Researcher: The target is a DUF4262 domain-containing protein from Rhodococcus, possibly just one domain of it, and the binder is an 86-residue minibinder.

Target: MCEMCDGKSAAQMERDLRRSIRRHGWALQYVQSGIDEYDVYPAYCYSVGHTAKGLPELVVTGRVADQSAQVLNDLGSWQASGLDLRPGDRHTAGGLDVYLVEVRECESWLLGAVAMYGRIRALQAVWADCRGLLPWEGAEDSTIVQPLLGPPRNGTGAP

Starting binder: MAERLKGRVREIWVFLPEDDPDRVVLSLSHEQPSDSVLNIFVEFPAAKTDEEQRAYERFLREQFGVSDDDLAEAREKLRALRERRR

What is the site like?

Modeller: The binder's third strand pairs with a target strand at Leu28, Tyr30 and Gln32, flanked by target helices bearing Met13, Ser20 and Asp66. All structures and binding changes here come from prediction, not from the lab. Each variant is built on the best design so far, the reference, and compared with it.

Researcher: Is predicted binding gained or reduced with L38E and L81D?

Modeller: Greatly reduced, with no reliable binding arrangement predicted. Leu38, on the pairing strand, rests against target Leu28, a greasy spot that probably suits a charge poorly. Leu81, in the binder's second helix, has no lasting target contact, but aspartate there could unsettle the fold.

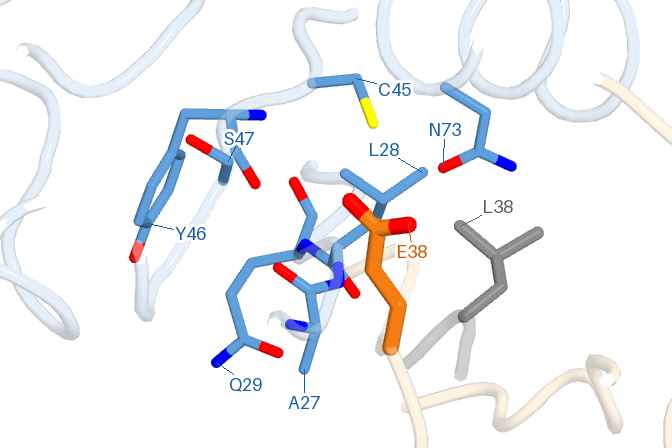
L38E overlaid on the reference pose near target Leu28, with the old side chain gray, the new one orange and target residues blue. Throughout, dashed lines are the polar contacts of just the one model drawn; some don't hold up in repeat predictions, and the text doesn't count them.

Researcher: Does the variant with W13Y and E18K gain or lose predicted affinity?

Modeller: It gains predicted affinity and becomes the reference. On the binder's first strand, Trp13 lies against target Lys8, whereas Tyr13 meets target Met13 and hydrogen-bonds to Asp16. Loop residue 18 moves from grazing target Glu3 to resting on Met4. A new hydrogen bond and less charge repulsion could both help.

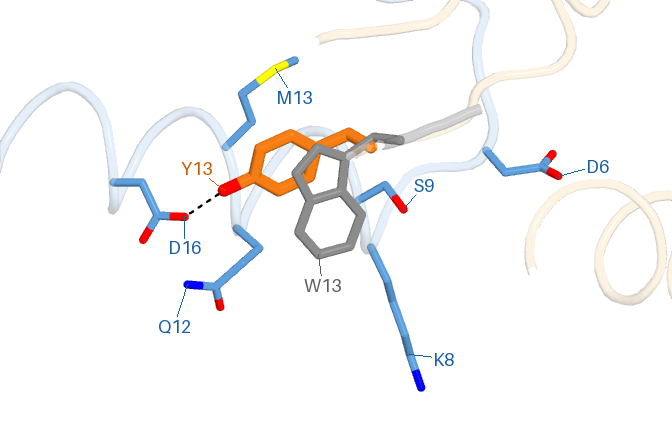
W13Y near target Lys8, Met13 and Asp16.

Researcher: What is the expected affinity change for L16P with F59Y?

Modeller: A predicted decrease. In the binder's first helix, residue 59 trades hydrophobic contact with target Ile35 for a hydrogen bond to target Gln32. Neither loop residue at 16 holds a target contact, though proline may constrain the backbone. Binder Arg4 also loses its salt bridge to target Asp66.

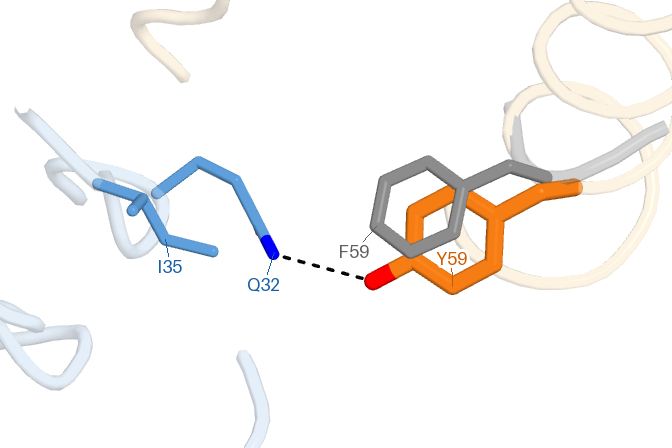
F59Y near target Gln32 and Ile35.

Researcher: Any predicted binding penalty from R4Q and V37G?

Modeller: Yes, a modelled penalty. Gln4 gives up the loop arginine's salt bridge to target Asp66 and hydrogen bond to Gln70. On the pairing strand, Gly37 loses valine's packing on target Ser20 and its backbone bond to Leu28. Glycine's flexibility may loosen the strand.

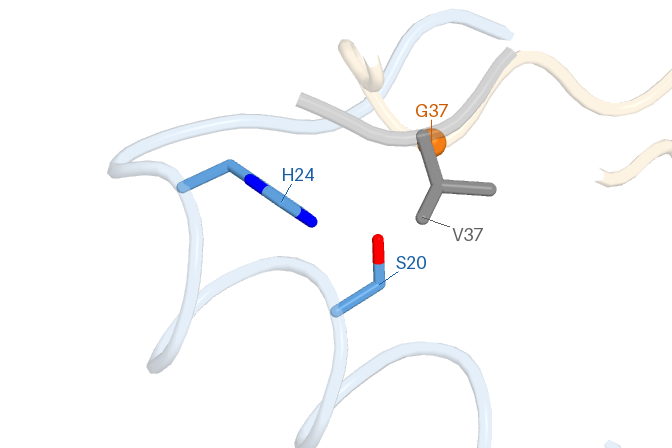
V37G near target Ser20 and His24.

Researcher: How would V42Y and Q63W change modelled engagement with the target?

Modeller: They weaken it sharply, leaving no dependable predicted complex. Val42, on the pairing strand, sits against target Gln32, while Gln63, in the first helix, only brushes target Val64. Either large ring might crowd the interface.

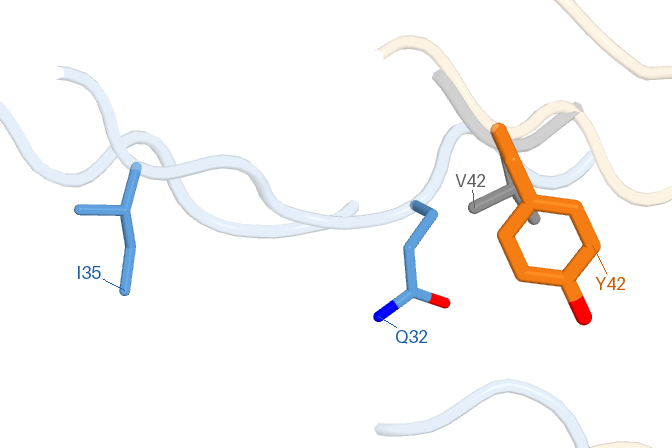
V42Y near target Gln32 and Ile35.

Researcher: Categorise L16R with F41M: predicted to enhance affinity, reduce it or be neutral?

Modeller: Strongly affinity-reducing in the prediction. Binder Met41 keeps the backbone bonds to target Tyr30 and Gln32 but loses phenylalanine's packing on target Met1, Met13 and Gln29. Binder Arg16 merely skims target residues 4 to 6. Strand pairing alone seems insufficient.

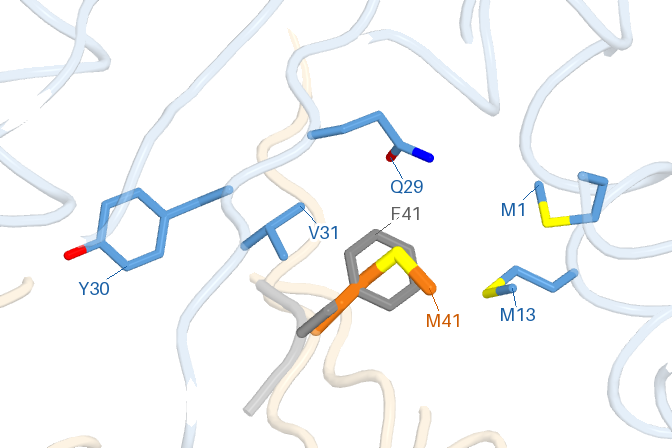
F41M near target Met1, Met13 and Gln29.

Researcher: Is predicted binding gained or reduced with Q32F and F41Y?

Modeller: Reduced, in the model. Phe32, on the binder's second strand, gains contact with target Ala69. Binder Tyr41 keeps the backbone bonds but loses the same packing as methionine, so its hydroxyl may fit poorly beside the target's methionines.

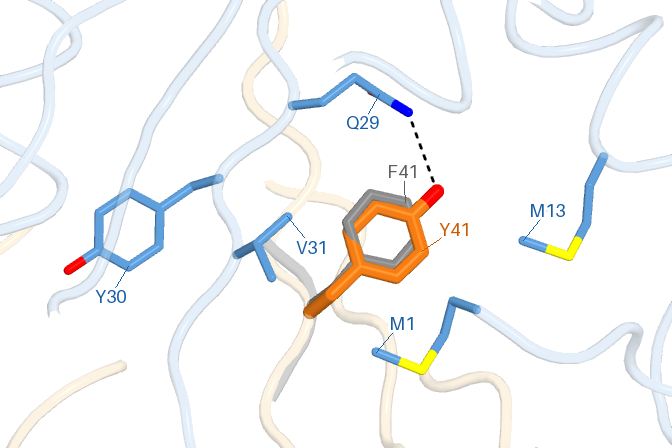
F41Y near target Met1, Met13 and Gln29.

Researcher: Does Y13R with D35L gain or lose predicted affinity?

Modeller: It loses predicted affinity. Binder Arg13 forms a salt bridge with target Asp16 but gives up the ring's contact with target Met13, perhaps a poor trade. On the pairing strand, Asp35 only grazes target His24, while Leu35 makes a backbone bond to target Gly25.

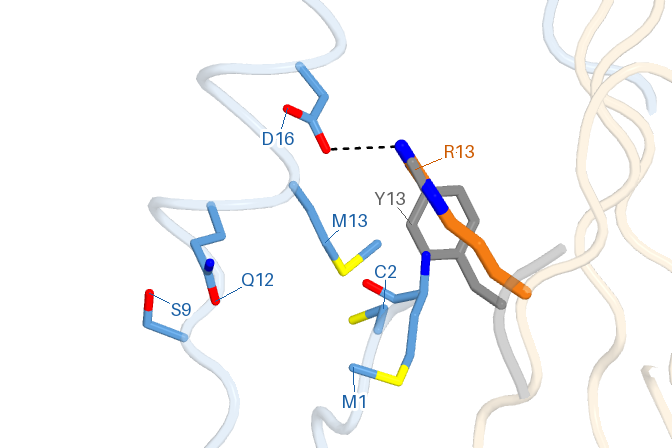
Y13R near target Met13 and Asp16.

Researcher: What is the expected affinity change for I40L with E43V?

Modeller: A large predicted decrease, with no trustworthy placement of the binder. Both lie on the pairing strand, where Ile40 rests on target Tyr30 and Glu43 bonds to the backbone of target Gln32. Leucine favors strands less than isoleucine, but the contacts don't identify the cause.

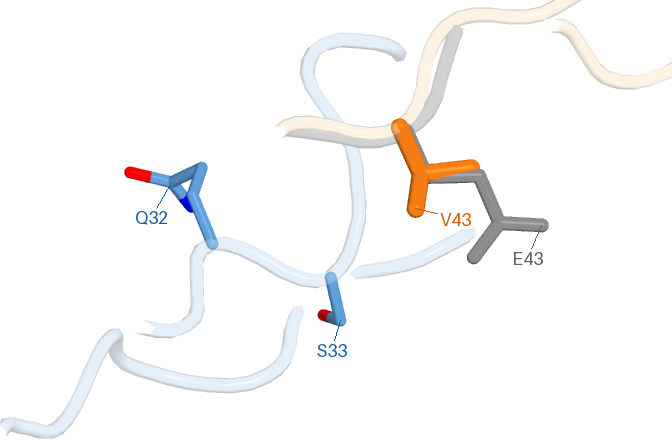
E43V overlaid on the reference pose near target Gln32 and Ser33.

Researcher: Any predicted binding penalty from F15L and L38V?

Modeller: Yes, a computed penalty. On the first strand, Leu15 still reaches target Cys5 and Met13, as phenylalanine does. Binder Val38 keeps target Leu28 but no longer reaches Ala69. The smaller side chains probably fill the interface less well.

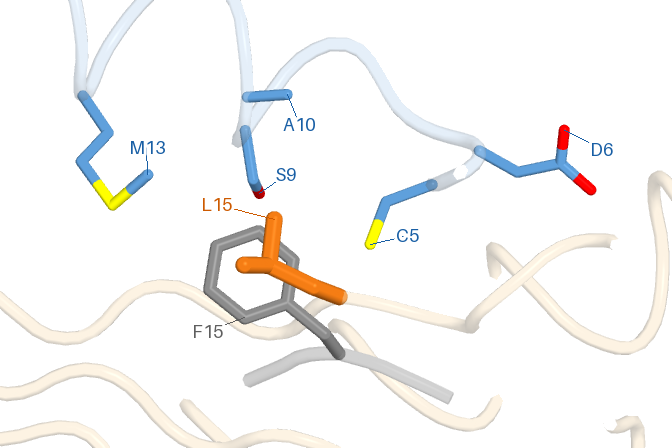
F15L near target Cys5 and Met13.

Researcher: How would Y13F and V14I change modelled engagement?

Modeller: They weaken predicted engagement. Without the hydroxyl, binder Phe13 loses the bond to target Asp16 and shifts from target Met13 to Lys8, resembling the starting tryptophan. Next door, Ile14 only skims target residues 4 to 6, where valine has no lasting contact. The hydroxyl may position the ring.

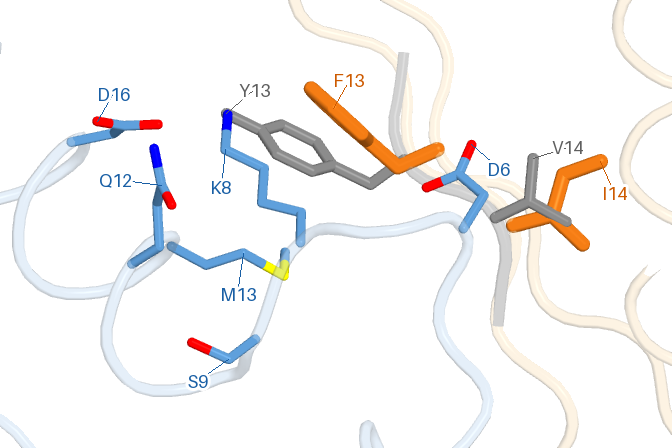
Y13F and V14I near target Lys8, Met13 and Asp16.

Researcher: How would you categorise the predicted effect of L38F with R85M?

Modeller: Affinity-reducing, as modelled. Binder Phe38 keeps target Leu28 and Ala69 and adds Tyr30, Cys45 and Ala65. In the second helix, Met85 reaches target Met4, where arginine has no stable partner. These extra contacts don't explain the loss, though the rigid ring may fit awkwardly.

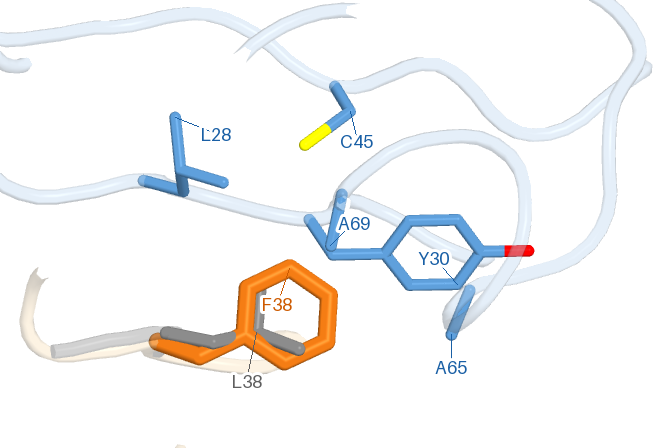
L38F among target Leu28, Tyr30, Cys45, Ala65 and Ala69.

Researcher: Is predicted binding gained or reduced with K18E and I40V?

Modeller: The prediction is reduced binding. Binder residue 18 still touches target Met4, and residue 40 still touches target Tyr30. Restoring a negative charge near the target's acidic N-terminal loop could hurt, as could the smaller valine.

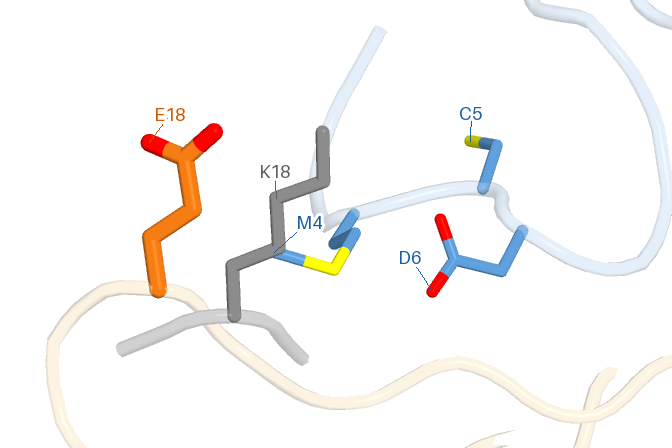
K18E near target Met4, Cys5 and Asp6.

Researcher: Does the variant with D35G, A46L and F64Y gain or lose predicted affinity?

Modeller: It gains predicted affinity and is the new reference. Binder Gly35 makes a backbone hydrogen bond to target His24, which aspartate only grazes. In the first helix, residue 64 leaves target Tyr30 and Ala65 to lie against and hydrogen-bond with target Gln32. Loop residue 46 stays without a lasting contact. Either new bond may help, and the gain comes despite losing binder Arg4's salt bridge.

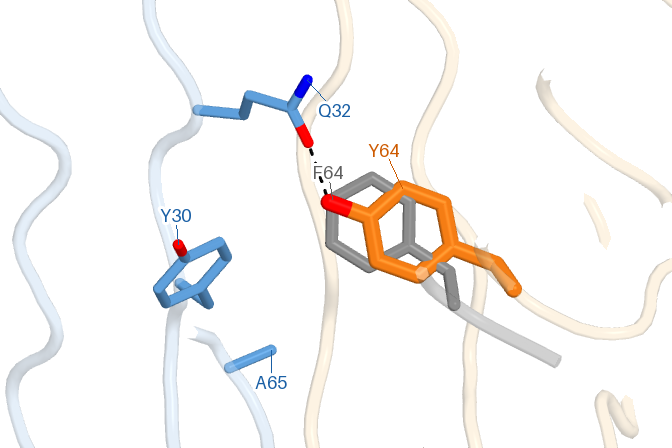
F64Y near target Tyr30, Gln32 and Ala65.

Researcher: What is the expected affinity change for V37G with V42I?

Modeller: A predicted decrease. Binder Gly37 keeps the backbone bond to target Leu28 but replaces packing on Ser20 with a hydrogen bond. Binder Ile42 contacts target Gln32 more than valine does, while the binder's own Gln32 loses its bond to target Asn73. Both Gly37 variants fall behind, suggesting the valine matters.

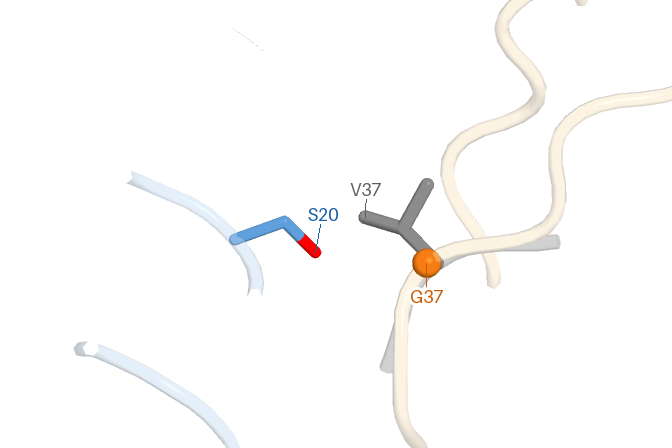
V37G near target Ser20.

Researcher: Any predicted binding penalty from F15K and F59I?

Modeller: Yes, a predicted penalty. Binder Phe15 covers target Cys5, Ser9, Ala10 and Met13, but lysine keeps only Cys5. Binder Tyr13 also loses target Asp16, and binder Phe41 loses target Met13. Residue 59 just shifts a faint contact from target Gln32 to Ile35. Removing the ring at 15 plausibly disrupts the whole aromatic cluster.

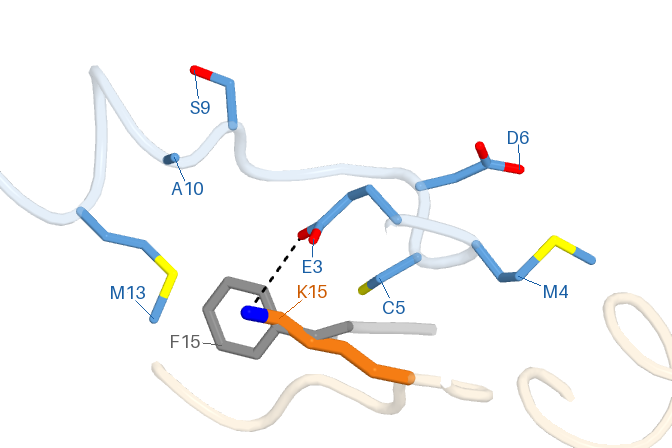
F15K near target Cys5, Ser9, Ala10 and Met13.

Researcher: How would R4Q and L38M change modelled engagement?

Modeller: They strengthen predicted engagement, making this the reference. Binder Met38 reaches target Tyr30 and Ala69 as well as Leu28, and binder residues 36 and 37 gain hydrogen bonds to target Ser20. Residue 4 only grazes target Asp66 before and after. Flexible methionine may fit this pocket more comfortably than phenylalanine, though its effect isn't isolated.

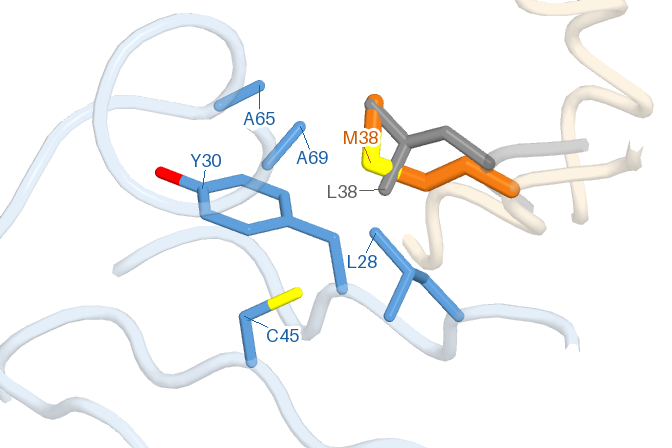
L38M near target Leu28, Tyr30 and Ala69.

Researcher: How would you categorise the predicted effect of K18R, M38E and F59D?

Modeller: Strongly affinity-reducing, with no credible complex predicted. Binder Lys18 only brushes target Glu3, but the other changes put acids where Met38 meets target Leu28, Tyr30 and Ala69 and Phe59 meets target Gln32. Both Glu38 variants lose their pose, consistent with a cost for burying charge.

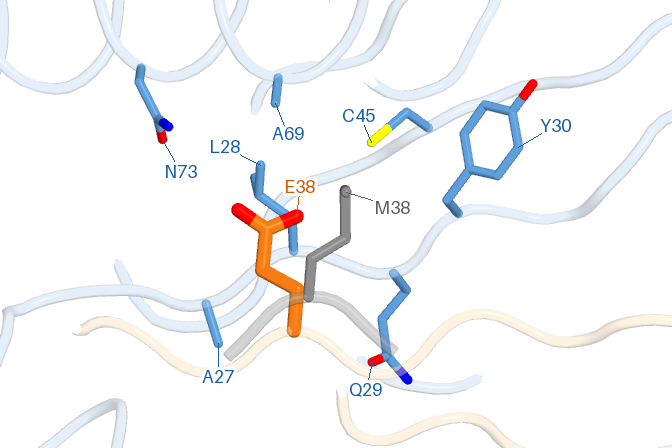
M38E overlaid on the reference pose near target Leu28, Tyr30 and Ala69.

Researcher: Which design comes out best?

Modeller: The one carrying R4Q, W13Y, E18K, D35G, L38M, A46L and F64Y. Its predicted binding is far better than the start's, with a confidently modelled interface.

Final binder: MAEQLKGRVREIYVFLPKDDPDRVVLSLSHEQPSGSVMNIFVEFPLAKTDEEQRAYERFLREQYGVSDDDLAEAREKLRALRERRR

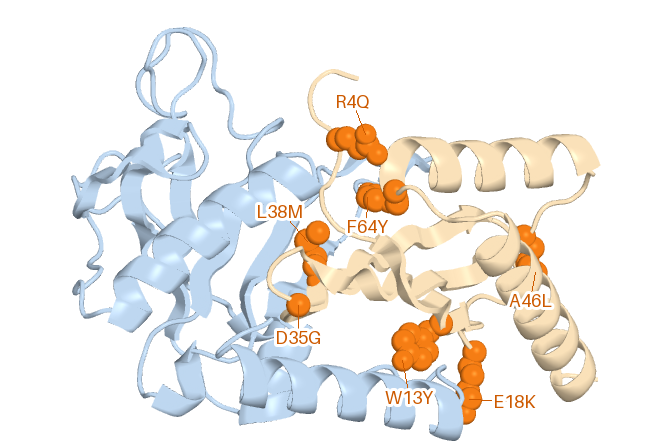
The final complex, with the target pale blue, the binder pale orange and side chains that differ from the start as orange spheres.

Researcher: So what does this target want from a binder?

Modeller: The predictions favor a strand whose residues 37, 39 and 41 pair with the backbone of target Leu28, Tyr30 and Gln32. Along it they favor valine at 37, flexible hydrophobic methionine at 38, isoleucine at 40 and compact valine at 42. Around target Met13 they favor phenylalanines at binder positions 15 and 41, plus Tyr13, which also bonds to target Asp16. Binder Tyr64 offers a hydroxyl to target Gln32, and Gly35 and Lys18 accompany predicted gains.

Since changes always come in groups, each preference is an inference. The predictions argue against charge at 38, glycine at 37, a bulky ring at 42 and replacing those aromatic residues. Extra contacts or a salt bridge alone don't ensure better predicted binding.